Side-chain swaps in a nanobody against bacterial protein ren

The target is the bacterial protein ren: MTGKEAIIHYLGTHNSFCAPDVAALTGATVTSINQAAAKMARAGLLVIEGKVWRTVYYRFATREEREGKMSTNLIMGAASQTGRT

The starting nanobody, numbered sequentially along its chain: ELQLVESGGGLVQAGGSLTVSCAASGFTSDNYLMHWSRQAPGKERELVATILSSGNTFYADTVKGRFTISRDNAKNTLYLQMNSLKPEDTAMYYCARLDYYDGGKRYWGQGTQVTVSG

All structures and binding outcomes here are a model's predictions, and none has been measured.

The first candidate is Asn56Ser + Thr57Ile, in the binder's CDR2. The starting design cannot be placed reliably on the target, so the old residues' contacts are unknown. The candidate is more likely to bind, by the model, and becomes the reference, the design on which further swaps are made. Ser56 hydrogen-bonds to target Glu5, while Ile57 has no steady partner. A short hydroxyl side chain may suit that carboxylate, but either swap could be responsible.

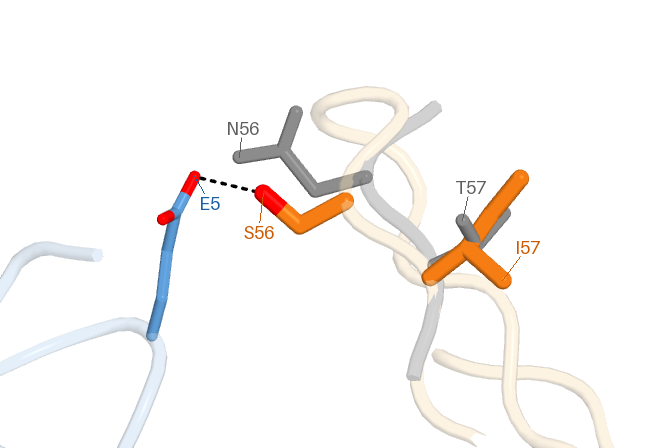
Asn56Ser + Thr57Ile beside target Glu5, with old side chains gray, new ones orange and target residues blue. These views use one predicted model apiece and draw its polar contacts as dashes; only those that persist from model to model count as bonds in the text.

Tyr100Phe + Tyr101Val alters CDR3. Tyr100 rests against target Ile8 and Phe60, while Tyr101 touches target Leu45 and Arg66 and hydrogen-bonds to the latter through its own backbone. The pair is predicted to be severely damaging and is dropped. No reliable complex emerges. Losing the hydroxyl at 100 or the ring at 101 could explain it.

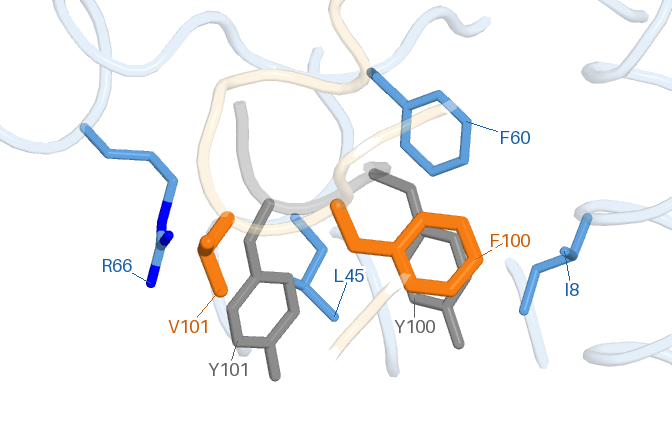
Tyr100Phe + Tyr101Val with target Ile8, Leu45, Phe60 and Arg66.

Arg106Glu reverses the charge of a CDR3 residue that hydrogen-bonds to target Asn15 and the backbone of target Leu11 and His14. By the model, binding is less likely, so Arg106 stays. The binder's placement becomes uncertain, perhaps because glutamate cannot donate hydrogen bonds to backbone carbonyls.

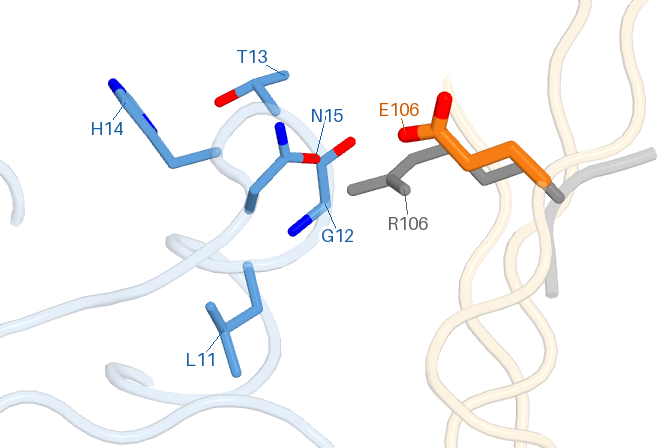
Arg106Glu with the target stretch from Leu11 to Asn15.

In Leu33Ile + Ser54Gly, the CDR1 leucine being replaced lies against target Ile8 and Gly12, and the CDR2 serine hydrogen-bonds to target Glu5. The prediction is that this is damaging, and the reference stands. The model finds no dependable arrangement. Glycine removes the bonding hydroxyl and isoleucine branches closer to the backbone, and either might spoil the fit to this helix.

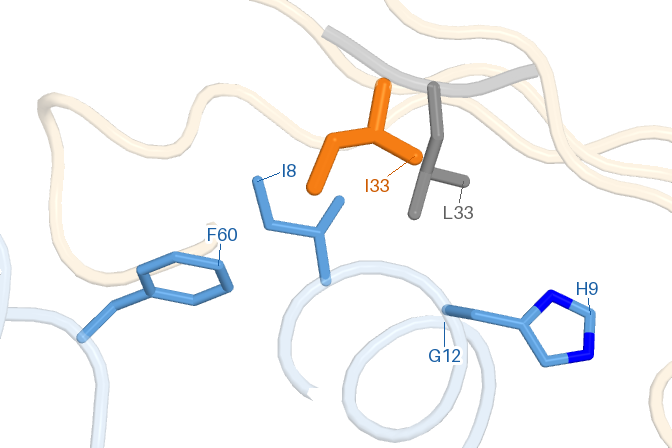
Leu33Ile with target Ile8, His9, Gly12 and Phe60.

Tyr100Pro + Asp102Ser replaces the ring on target Ile8 and Phe60, along with a CDR3 aspartate that lies against target Arg63 in a salt bridge. This candidate is far less likely to bind, by the model, and is set aside. Its contacts cannot be assigned. Lost aromatic packing, a loop constrained by proline and the missing charge pair are all plausible causes.

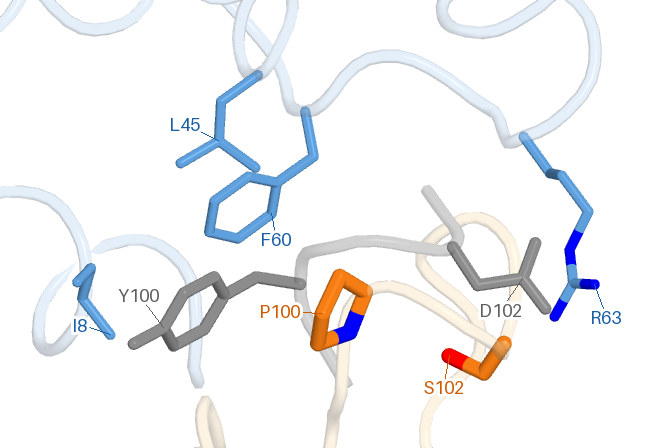
Tyr100Pro + Asp102Ser laid onto the reference's pose, with target Ile8, Leu45, Phe60 and Arg63.

Leu33Thr changes only the leucine over target Ile8 and Gly12. It is predicted to be highly damaging, so leucine remains. The binder has no settled position. Glycine leaves an exposed patch on a helix, and threonine is probably too short and polar to cover it as leucine does.

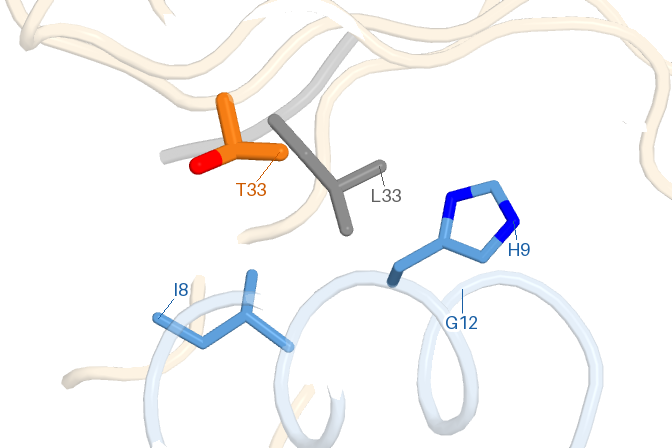
Leu33Thr with target Ile8, His9 and Gly12.

Gly103Phe adds a large side chain where the CDR3 backbone hydrogen-bonds to the backbone of target Ala61. The model makes binding much less likely, and glycine is retained. With no trustworthy complex to inspect, the likely explanation is that this close approach of main chains needs glycine's small size or flexibility.

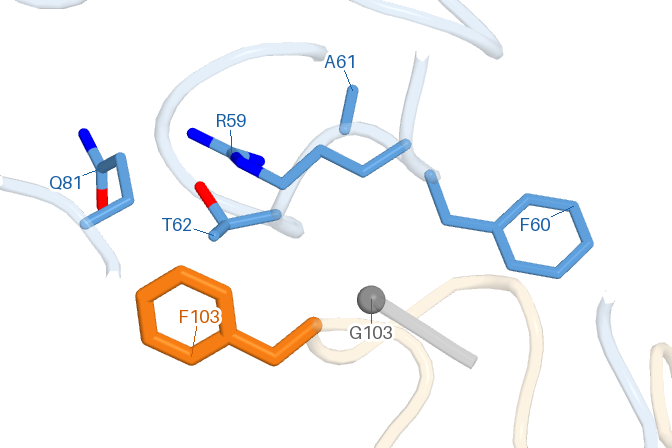
Gly103Phe with target Arg59, Phe60, Ala61, Thr62 and Gln81.

Leu98Trp + Tyr101Trp enlarges two CDR3 residues, the first touching target Gly12 and Phe60, the second target Leu45 and Arg66. Together they are predicted to be damaging, and neither is kept. The docking is uncertain. One or both indoles may be too bulky for the available space.

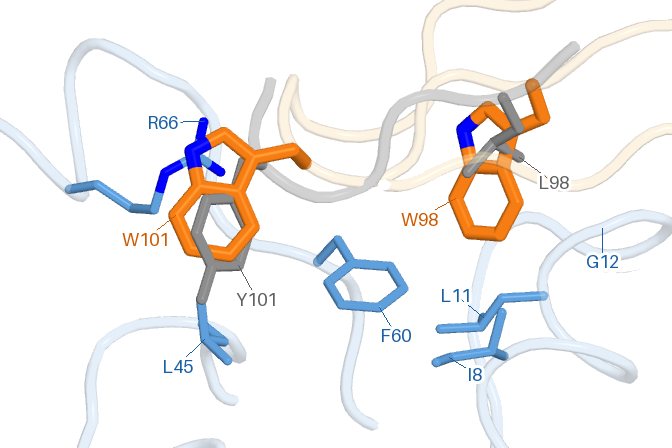
Leu98Trp + Tyr101Trp with target Gly12, Leu45, Phe60 and Arg66.

Tyr100Val + Asp102Tyr returns to the ring on target Ile8 and Phe60 and the salt bridge to target Arg63. Binding is far less likely, by the model, and the reference is unchanged. No convincing complex forms. Every candidate that removes Tyr100 has fared very poorly, which suggests that it matters, though each carries a second swap.

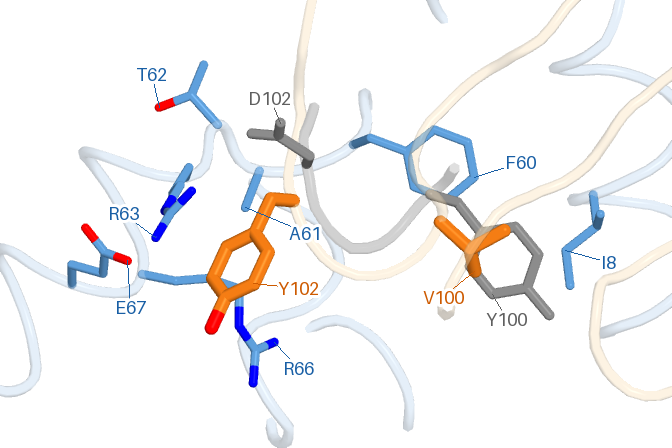
Tyr100Val + Asp102Tyr with target Ile8, Phe60, Arg63 and Arg66.

Tyr32Ile replaces a CDR1 residue with no consistent target contact. The swap is predicted to be damaging and is discarded. The binder can no longer be placed with confidence, which lost contacts do not explain. The tyrosine may support the binder's own loops.

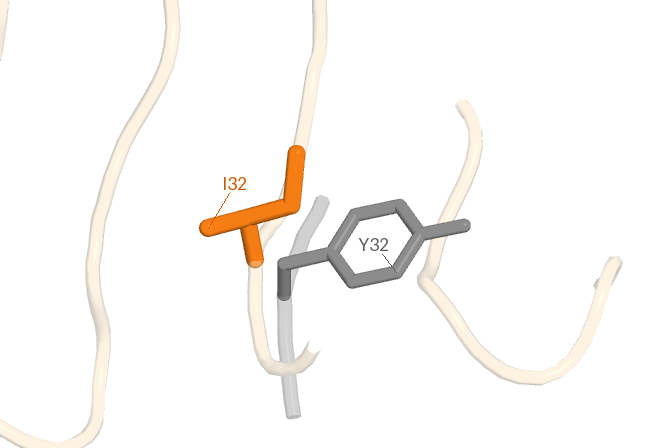
Tyr32Ile, with no target residue near enough to draw.

Thr28Ile + Asn31Tyr changes two more CDR1 residues without steady partners on the target. The model rates this candidate less likely to bind, so it goes no further. Neither new side chain engages the target. Binder Asp102 gains a hydrogen bond to the backbone of target Arg63, but binder Arg106 loses its bonds to target Leu11, His14 and Asn15, hinting at an unhelpful shift in CDR3.

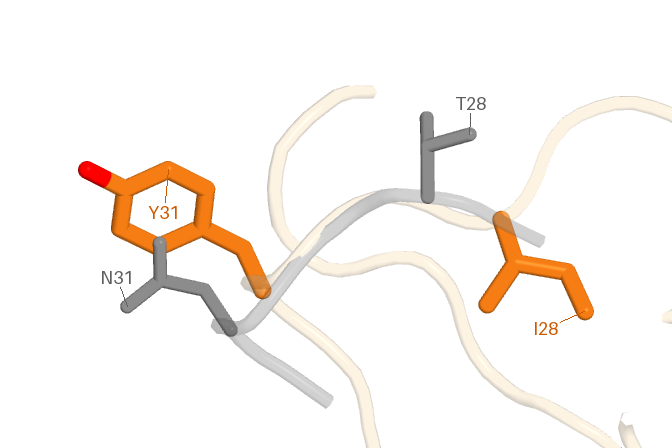
Thr28Ile + Asn31Tyr, with no target residue within drawing range.

Asn31Tyr + Ser53Asp pairs the same tyrosine with a CDR2 swap, again where neither old residue regularly touches the target. The combination is predicted to be advantageous and becomes the reference. Tyr31 now lies against target Arg84, and binder Asp102 gains the bond to the backbone of target Arg63, with Arg106's bonds intact. Asp53 has no steady contact. An aromatic ring suits arginine's flat guanidinium group, but given the previous candidate, tyrosine alone cannot take the credit.

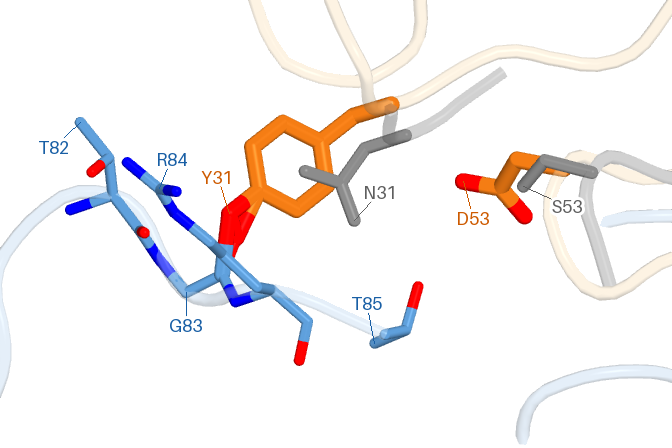
Asn31Tyr + Ser53Asp with target Thr82, Gly83, Arg84 and Thr85.

Arg106Gln puts a neutral amide in place of the arginine bonded to target Leu11, His14 and Asn15. It is predicted to be tolerated, with little change, and the reference keeps arginine. Glutamine hydrogen-bonds to the backbone of target Gly12. Taken with the glutamate result, this suggests that the position needs a hydrogen-bond donor more than a positive charge.

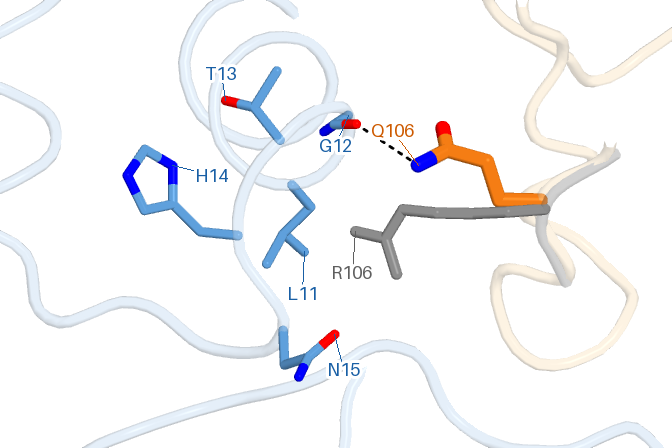
Arg106Gln with target residues Leu11 through Asn15.

Asp53Asn removes the charge from a CDR2 residue that has no fixed target partner. The result is less likely to bind, by the model, so Asp53 stays. Asparagine also finds no partner, leaving the contacts uninformative. Longer-range attraction between aspartate and the target's tail, which carries Arg84, is one possibility.

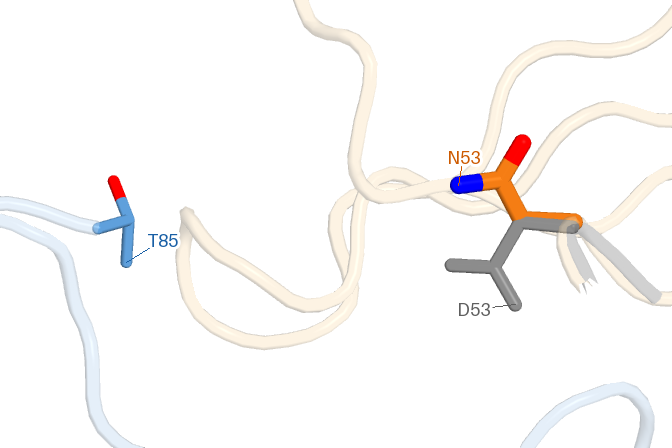
Asp53Asn with target Thr85.

Ser56His replaces the serine hydrogen-bonded to target Glu5. By the model, this candidate is about as likely to bind as the reference, and it is not adopted. Histidine leans against target Met1 and Glu5, while binder Asp102 loses its salt bridge and backbone bond to target Arg63. The added packing may roughly offset the lost polar contacts.

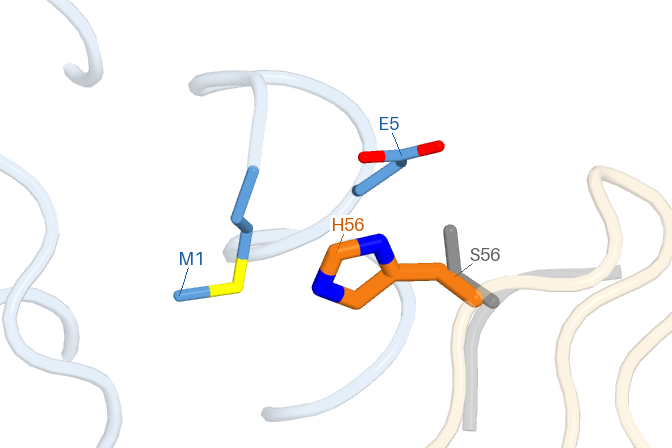
Ser56His with target Met1 and Glu5.

Asp102Tyr, now on its own, replaces the aspartate that holds target Arg63 through packing, a salt bridge and a bond to its backbone. The swap is predicted to be advantageous and is carried into the reference. Tyr102 lies against target Arg63 and Arg66, although binder Leu98 loses touch with target Gly12. These arginines seem better served by a broad ring than by a countercharge. The earlier Tyr100Val + Asp102Tyr result therefore probably reflects the valine, though the background differs.

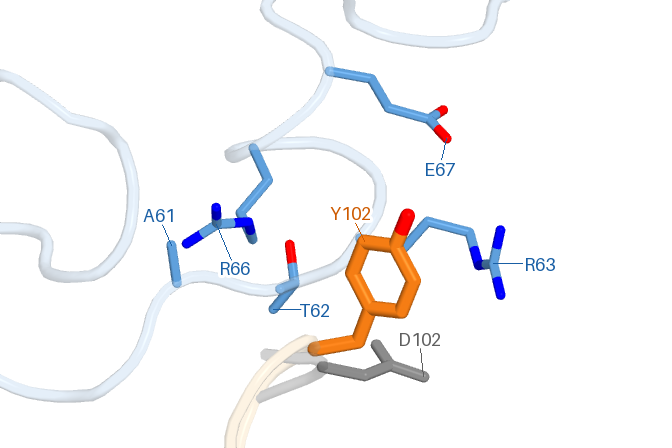
Asp102Tyr with target Ala61, Thr62, Arg63, Arg66 and Glu67.

Thr50Gln lengthens a CDR2 residue that touches and hydrogen-bonds to target His9. The model finds this candidate more likely to bind, making it the reference. Gln50 keeps both interactions and also bonds to the His9 backbone, probably thanks to its longer reach. Nearby, binder Leu52 gains contact with target Ile8, and binder Ser56 moves its hydrogen bond to His9 while resting against target Glu5. Binder Phe58 leaves target Met1, and binder Arg106 loses its bond to target Leu11, so the gain may reflect a wider resettling.

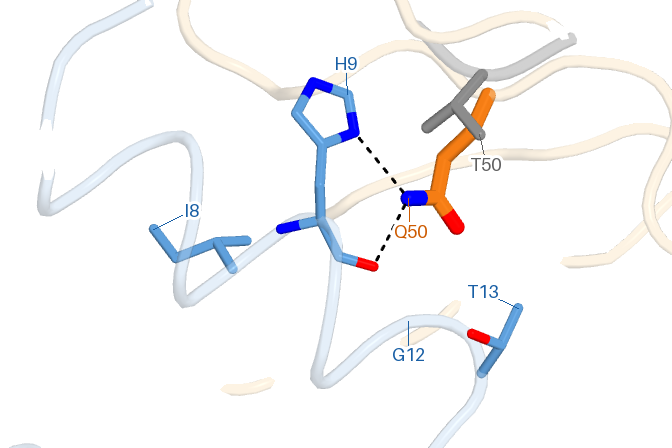
Thr50Gln with target Ile8, His9, Gly12 and Thr13.

The best design carries Asn31Tyr + Thr50Gln + Ser53Asp + Asn56Ser + Thr57Ile + Asp102Tyr. It is far more likely to bind than the start, by the model, and its interface is confidently predicted.

Its sequence is: ELQLVESGGGLVQAGGSLTVSCAASGFTSDYYLMHWSRQAPGKERELVAQILDSGSIFYADTVKGRFTISRDNAKNTLYLQMNSLKPEDTAMYYCARLDYYYGGKRYWGQGTQVTVSG

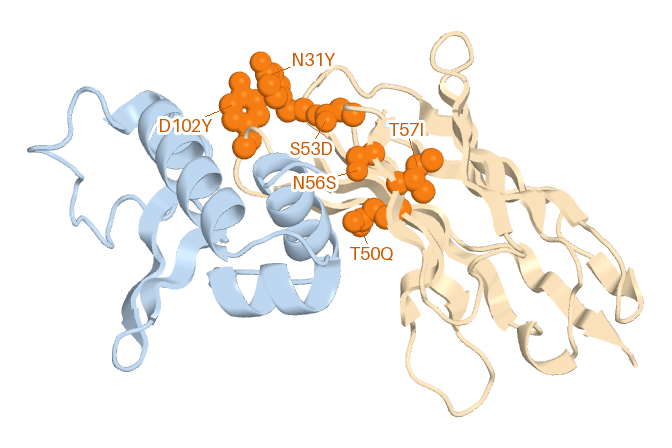
The whole final complex, with the target pale blue, the binder pale orange and side chains that differ from the start as orange spheres.

The predictions favor a binder that covers both the target helix from Glu5 to Thr13 and the segment from Phe60 to Arg66. Along the helix, they favor hydrophobic packing edged with hydrogen bonds. Binder Leu33 covers target Ile8 and Gly12, with binder Leu47, Leu52 and Phe58 extending the packing. A long amide at binder position 50 and small hydroxyls at 54 and 56 serve target His9 and Glu5, though histidine is tolerated at 56. Position 106 favors a donor, arginine or glutamine, and in the final design it reaches the backbone of target Gly12.

Elsewhere in CDR3, the predictions favor tyrosines: Tyr100 on target Ile8, Leu45 and Phe60, Tyr101 on target Arg66, and Tyr102 on target Arg63, followed by Gly103 against the backbone of target Ala61. They disfavor threonine at binder position 33, bulk at 103, negative charge at 106 and, on the weaker evidence of paired swaps, replacing Tyr100 or Tyr101. They also favor keeping binder Tyr32 and Asp53, although neither steadily touches the target.